Edits to a minibinder against a polymerase beta nucleotidyltransferase domain

The starting design was a 77-residue helical minibinder that rested its third and fourth helices against a polymerase beta nucleotidyltransferase domain-containing protein from Dissulfurispira thermophila. Structures and effects all came from computational prediction, and none was confirmed by experiment.

Target sequence: MPDKVDIFRHMKDNLSSAEIPAEIVAVYLYGSALEGRLRGDSDIDIAILPSPNVAEDDVLRLISIMEDIVTKKAKEIGLNNKVSVFNLKGRLVSVLLQYSVISNGSLIYELQQLRPYRRAFENYVKSEYFDFIPYYRELTEIRHGKAEV

Starting design: GVEELMERLAELMRAGEPEQEEELIEVVEELLRDEEVDEEEAEEIVERVVDYLFRRGSLEGIARVLPIYQKVLKERQ

Modelled complex:
């Protein structure tokens, strides 16, 4: 049972390009599993970064494949938690969630030959996030009486 | 040479003209195929170019640059 706390290391050591579709550039672990607070009723939270040319309908297939892969890897260390996978580039995914995954999560797999794409995507998300945060702070201060005009 | 190509790439990215994207991709390919550009430099060039293309909203440009980079890496093995 001690190795259940080290799900990040198990995933990172045991995910390989032999199993993961080439359309997936990166895989991130985030949430309670990463923070060592995984409970029996909690999800194992996964985000994927698809390659730039993957159509939306094809991403659903990739999500399903990744759910199966991560479920299998989790069972290898005695975990039967539900696996939740989402597309980091999804149209409804907020920049706040993207930033949280990139900054607070952990990279457990990358396609090495597309590392510059992943890094550029991460840089773009961070840039969008920091442009947003000052604006968000101004709106929040308006509501609490410390706002600029 | 590499210095001239890097200077031209910087000019193209600073100008940001959509009609110059074809030339930008050609300059990138020439840089990536130049033997004076090592693997670490190539990775950094591609990262900077893809970052530029993200900011311009050019998914088509990204889809063109990445296969060029992958092919060059394969050829260097």
């Amino acid at each position: 049972m001690p190795d259940k706390v080290d799900i990040f290391r198990h995933m990172k050591d045991n995910l390989s390009s032999a199993e993961i579709p080439a359309e997936i550039v990166a895989v991130y672990l985030y949430g309670s599993a990463l923070e060592g607070r995984l409970r029996g009723d909690s999800d194992i939270d996964i985000a994927i970064l698809p390659s730039p040319n993957v159509a939306e309908d094809d991403v659903l297939r990739l999500i399903s494949i990744m759910e199966d892969i991560v479920t299998k890897k989790a069972k290898e260390i005695g975990l039967n938690n539900k696996v939740s996978v989402f597309n980091l580039k999804g149209r409804l995914v907020s920049v706040l969630l993207q930033y949280s995954v990139i900054s607070n999560g952990s990279l457990i797999y990358e396609l090495q030959q597309l590392r510059p794409y992943r890094r550029a995507f991460e840089n773009y998300v961070k840039s969008e996030y920091f442009d947003f945060i000052p604006y968000y702070r101004e709106l929040t201060e308006i509501r609490h009486g410390k706002a600029e005009v | 040479g590499v210095e001239e190509l890097m200077e031209r790439l910087a000019e193209l990215m600073r100008a940001g003209e959509p009609e110059q994207e074809e030339e930008l991709i050609e300059v990138v390919e020439e840089l990536l195929r130049d033997e004076e550009v090592d693997e670490e430099e190539a990775e950094e060039i591609v990262e900077r170019v893809v970052d530029y293309l993200f900011r311009r909203g050019s998914l088509e440009g990204i889809a063109r640059v990445l296969p060029i980079y992958q092919k060059v890496l394969k050829e260097r093995q």

The binder's helix 3 ran along the target helix spanning R115 to S127, while helix 4 reached across to the target's loop residues P52, Q113 and L114. Every edit below was made to the binder, on whichever design was the current lead.

The first variant combined R55K and Y69R. R55 had grazed the target's S127, and Y69 had rested on its P116. Predicted binding was much weaker, and no reliable pose emerged. Arginine may have been a poor substitute for a ring lying against proline, though the two edits could not be separated.

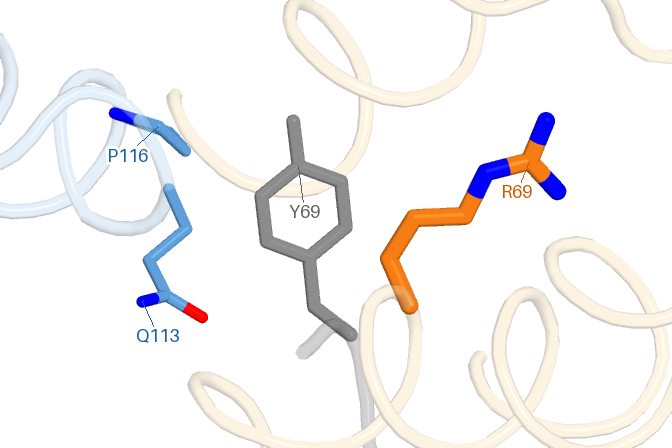
Y69R laid onto the earlier pose near Q113 and P116, with the old side chain gray, the new one orange and target residues blue. In every panel, a dashed line is a polar contact in that particular model; the discussion ignores those that don't recur across predictions.

A63T altered a residue at the fringe of the target's N53, and Y69L replaced the ring on P116. The pair was predicted to weaken binding sharply. The binder could not be placed with confidence, perhaps because leucine covered less of the proline or threonine suited the helix less well.

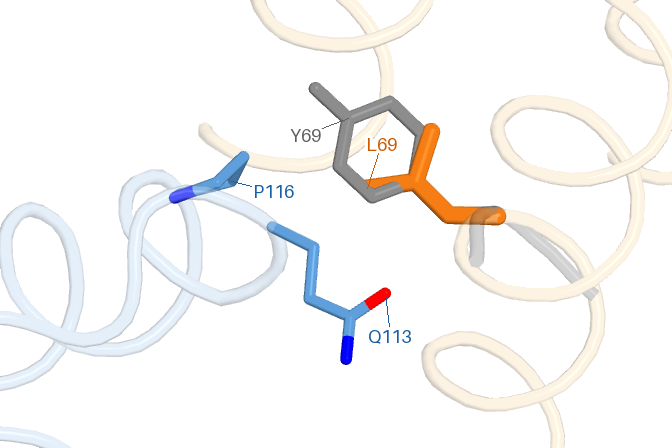
Y69L beside the target's Q113 and P116.

Next came E43Q with R55F. E43 had lain against the target's R115 and P116 and formed a salt bridge with R119, while R55 had only brushed S127. Predicted binding was far weaker, with no dependable pose. Glutamine keeps glutamate's shape but lacks its charge, a plausible handicap beside two arginines.

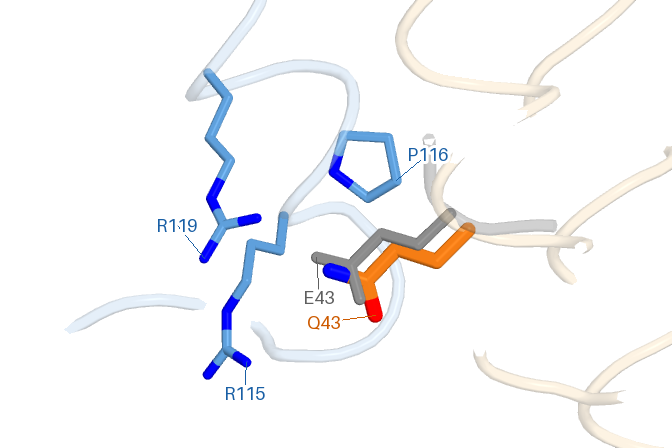
E43Q with the target's R115, P116 and R119.

E43Y and V46I changed the partner of the target's R119 and a valine that sat on P116. They were predicted to diminish binding greatly. The placement was uncertain, but tyrosine could not have kept the salt bridge, and the added bulk may have crowded the proline.

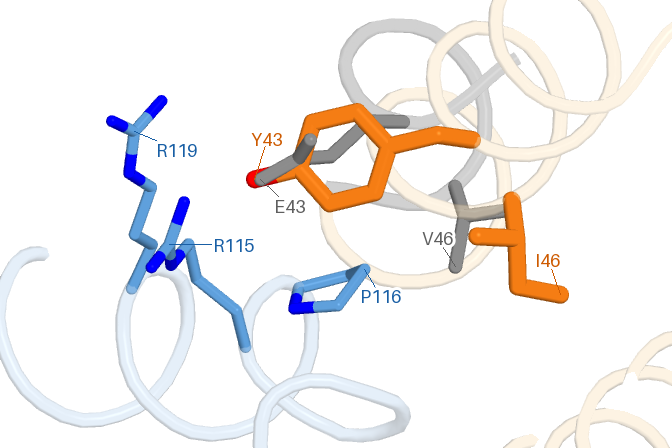
E43Y and V46I near the target's R115, P116 and R119.

E43L again replaced that acid, and F54D replaced a ring that had touched the target's Y117, A120, F121 and Y124. Binding was predicted to be much weaker, and no convincing complex formed. A hydrophobic residue facing arginines and a charge facing aromatic rings were both likely mismatches.

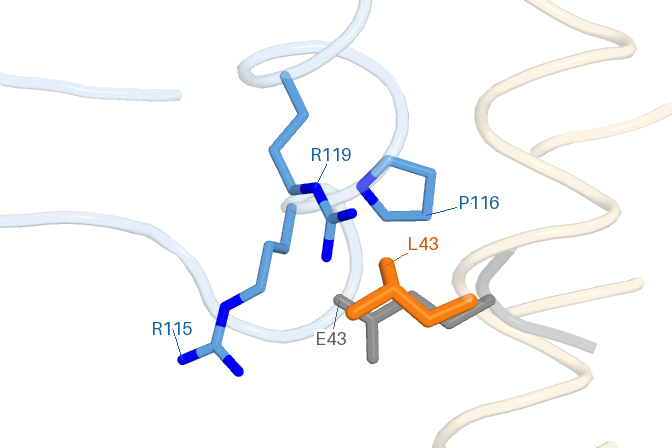
E43L facing the target's R115, P116 and R119.

On helix 4, Q70K and L73D changed the residues lying on the target's L114 and Q113, respectively. This was predicted to weaken binding severely and left the pose unresolved. Two new charges may have made it costly to shield this loop from water.

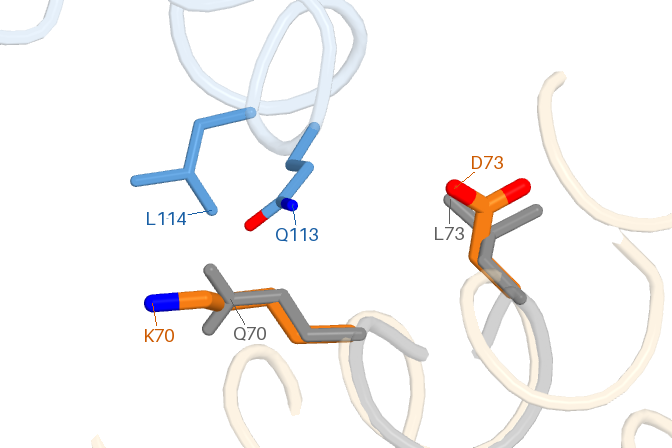
Q70K and L73D by the target's Q113 and L114.

F54L replaced the ring in the target's aromatic patch, and L66F replaced a leucine nestled among its P52, L114 and Y117. Predicted binding was much weaker, without a trustworthy pose. Both positions stayed hydrophobic, which suggested that shape mattered too.

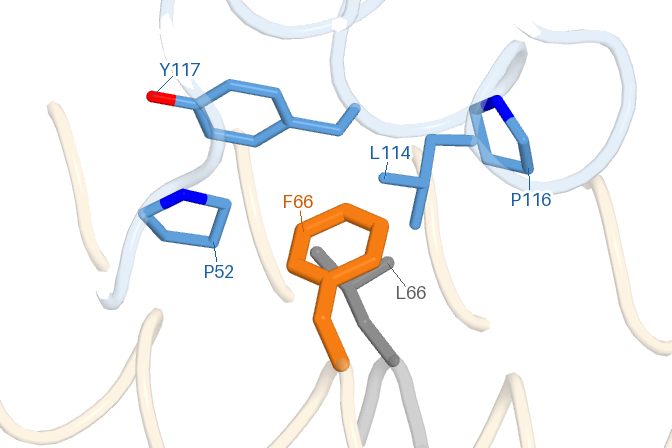
L66F among the target's P52, L114, P116 and Y117.

E47R was then paired with F54Q. E47 had leaned on the target's P116 and R119 and hydrogen bonded to N123, and F54 had covered the aromatic patch. The edits were predicted to diminish binding heavily. No firm pose was found; repulsion from R119 and a polar amide against the rings were both possible causes.

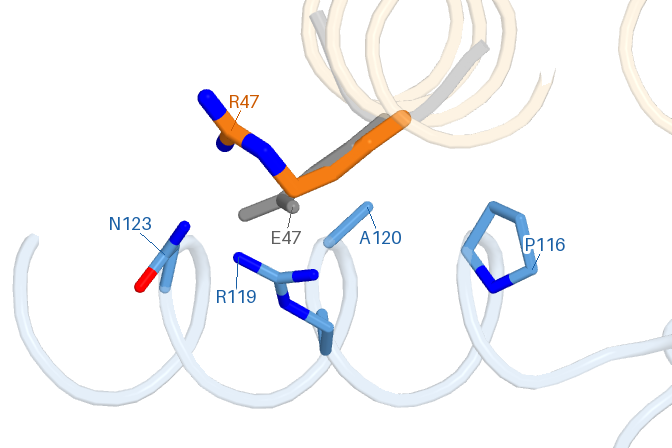
E47R near the target's P116, R119, A120 and N123.

E47D shortened the acid that reached the target's N123, while L66F again enlarged the residue between P52, L114 and Y117. Predicted binding was again far weaker and the pose unclear. Aspartate offers less carbon for packing, and phenylalanine may have been too large for its niche.

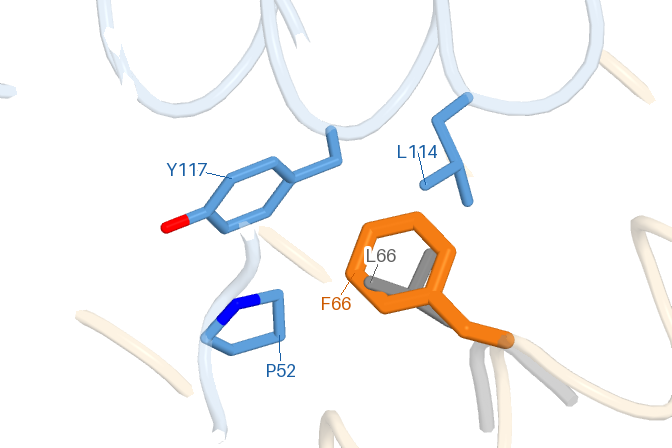
L66F laid onto the earlier pose, with the target's P52, L114 and Y117.

V46E and F54L altered the contacts with the target's P116 and its aromatic patch, respectively. Together they were predicted to weaken binding greatly, leaving no credible pose. A carboxylate against proline probably paid for shedding water, and leucine may have fitted the patch poorly.

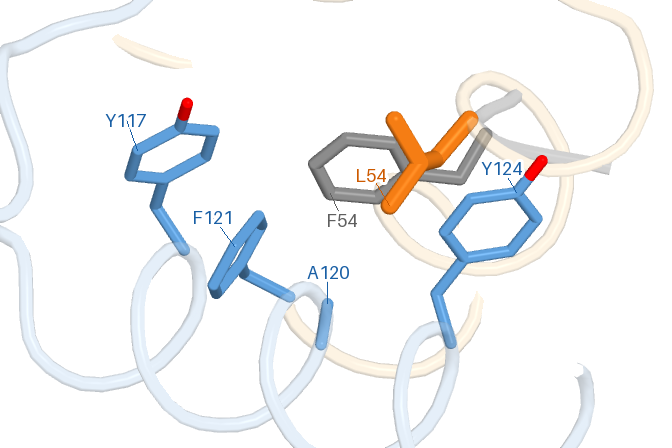
F54L laid onto the earlier pose, with the target's Y117, A120, F121 and Y124.

E47S trimmed the side chain lying on the target's P116 and R119, and R55K changed the light contact with S127. Predicted binding was much weaker. With no settled pose the cause was uncertain, though serine would have offered little packing surface.

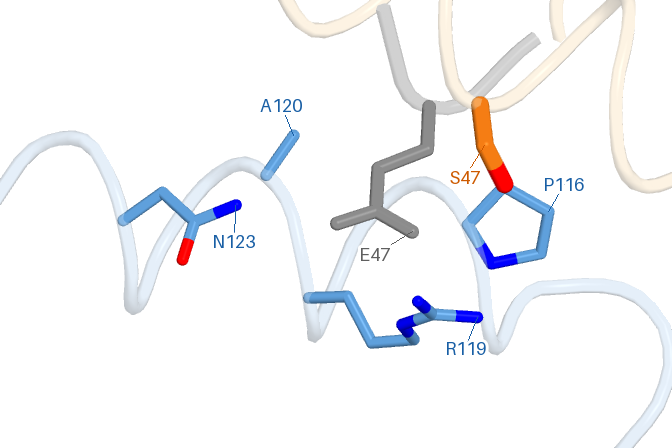
E47S near the target's P116, R119, A120 and N123.

D51V came with F54M. D51 had scarcely reached the target's A120 and N123, whereas F54 had contacted Y117, A120, F121 and Y124. The pair was predicted to boost binding greatly and became the current lead. V51 packed on A120, M54 kept all of the phenylalanine's partners, and the binder's R55 now lay against Y124. Valine probably suited the alanine's methyl group better than an acid had, and flexible methionine may have moulded itself to the rings, but neither edit was tested alone.

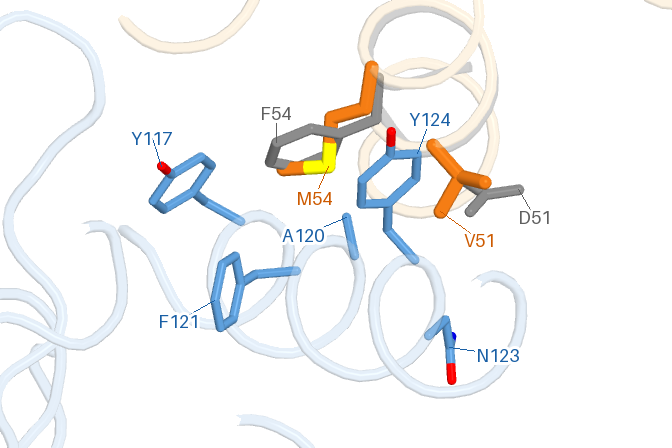
F54M and D51V with the target's Y117, A120, F121, N123 and Y124.

On this new lead, E43Q and I62Q were tried. E43 by now formed salt bridges with the target's R115 and R119, and I62 sat on P52 and Y117. Predicted binding was far weaker. Q43 kept only P116 and Q62 hardly reached its partners, although the binder's V50 picked up Y117. Lost charge pairing and looser hydrophobic packing probably outweighed that gain.

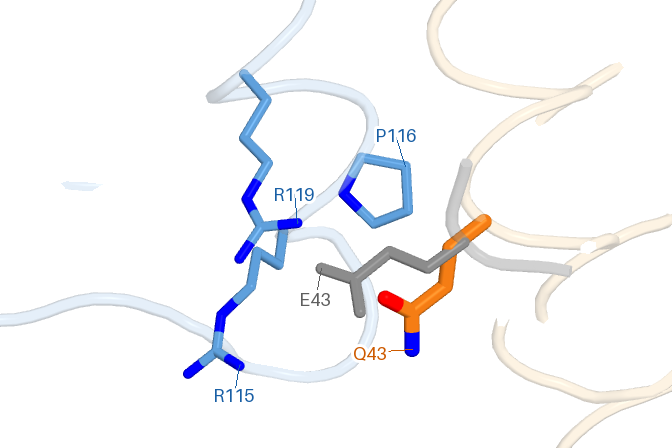
E43Q beside the target's R115, P116 and R119.

V50E and Y69E put acids in place of the residues covering the target's A120 and P116. They were predicted to diminish binding sharply, and the binder had no reliable placement. Neither alanine nor proline has a side chain that could compensate a buried charge, which was the likely problem.

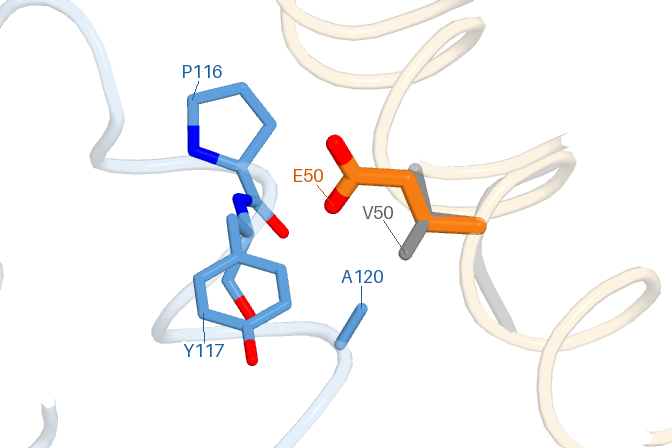
V50E laid onto the earlier pose, with the target's P116, Y117 and A120.

E47V and Q70L followed. E47 had touched the target's P116, R119 and A120 and hydrogen bonded to N123, while Q70 had rested on L114. Predicted binding was stronger, and this variant became the current lead, retaining V51 and M54. V47 kept the packing without the hydrogen bond, L70 touched both Q113 and L114, and the binder's E44 gained a salt bridge with R119. The two edits together seemed to extend the nonpolar interface while a neighbouring acid served the arginine.

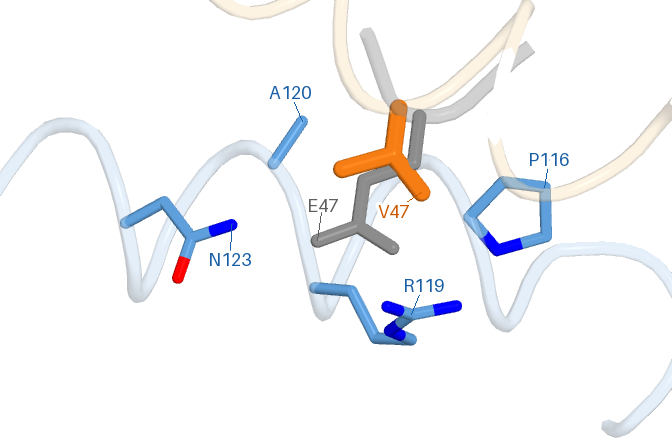
E47V with the target's P116, R119, A120 and N123.

V47A shrank the residue on the target's P116, R119 and A120, and M54F restored the original ring in the aromatic patch. The combination was predicted to weaken binding substantially. A47 lost A120, possibly leaving a gap. F54 touched the same residues as methionine, so its contacts did not reveal what part it played.

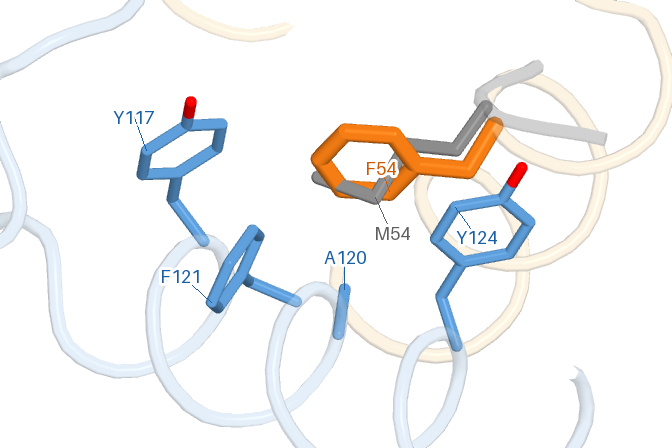
M54F against the target's Y117, A120, F121 and Y124.

E44M replaced an acid paired with the target's R119, and L66E replaced the leucine among P52, L114 and Y117. Predicted binding was much weaker, with no confident placement. Removing a charge from beside arginine and adding one to a nonpolar niche could each have contributed.

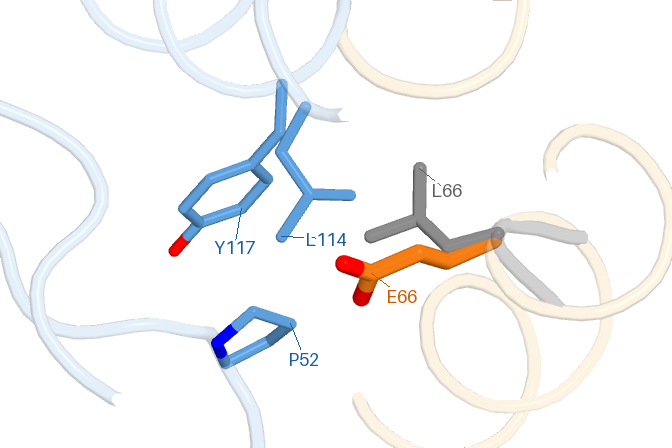
L66E laid onto the earlier pose, with the target's P52, L114 and Y117.

M54I changed the residue spanning the target's aromatic patch, and Y69F removed the hydroxyl from the ring on P116. These were predicted to diminish binding greatly. F69 still met P116, but I54 lost Y117 and F121, and the binder's L70 slipped off L114. Shorter, branched isoleucine apparently lacked methionine's reach.

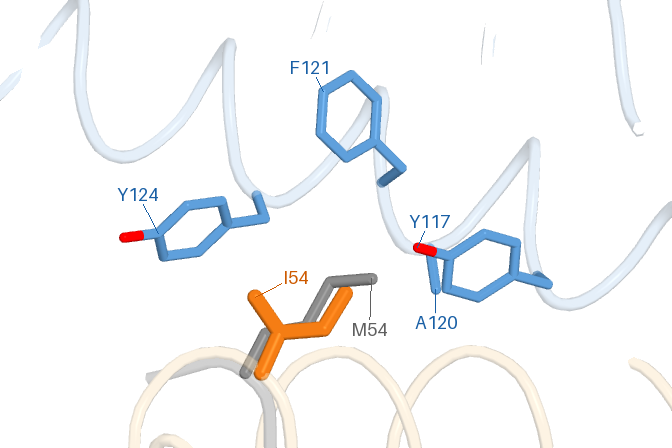
M54I with the target's Y117, A120, F121 and Y124.

V50S and L70F altered the valine on the target's A120 and the leucine on Q113 and L114. Predicted binding was far weaker. S50 only skimmed A120, and F70 kept Q113 but lost L114. Serine was probably too small and polar, and the rigid ring may have fitted the loop less closely.

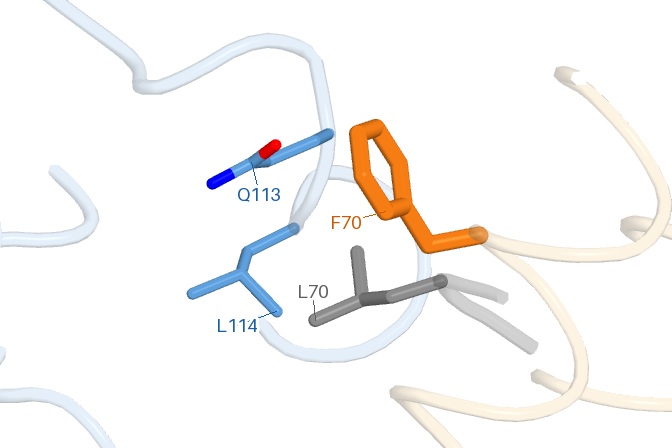
L70F beside the target's Q113 and L114.

The best design overall carried E47V, D51V, F54M and Q70L. It had a confidently modelled interface, and its predicted binding was much stronger than that of the starting design.

Final design: GVEELMERLAELMRAGEPEQEEELIEVVEELLRDEEVDEEEAEEIVVRVVVYLMRRGSLEGIARVLPIYLKVLKERQ

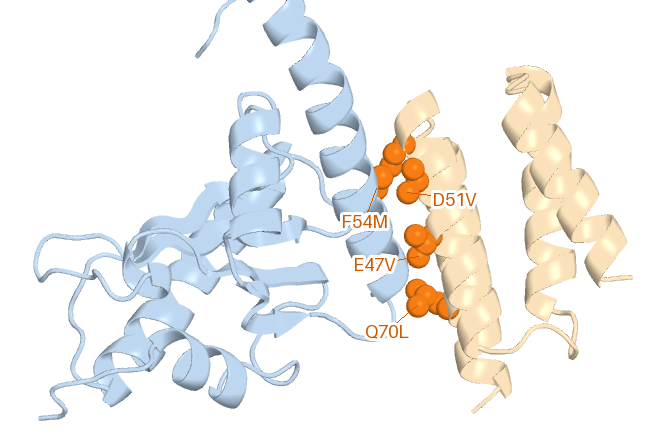
The whole final complex, with the target pale blue, the binder pale orange and side chains that differ from the start as orange spheres.

The predictions favored a continuous nonpolar face with charges at its edges, although edits always came in pairs and preferences at single positions remained inferences. On binder helix 3, valines at 46, 47, 50 and 51 covered the target's P116 and A120, and a long, flexible methionine at 54 spanned Y117, F121 and Y124. On helix 4, I62, L66 and L70 supplied aliphatic packing across the target's P52, Y117 and L114, with the ring of Y69 on P116. At one edge, the binder's E43 and E44 met the target's arginines, and at the other, its R55 lay on Y124 and hydrogen bonded to S127. The predictions argued against removing those acids, putting charged or polar side chains into the nonpolar face, shrinking the valines, using leucine or isoleucine at 54, or placing phenylalanine at 66 or 70.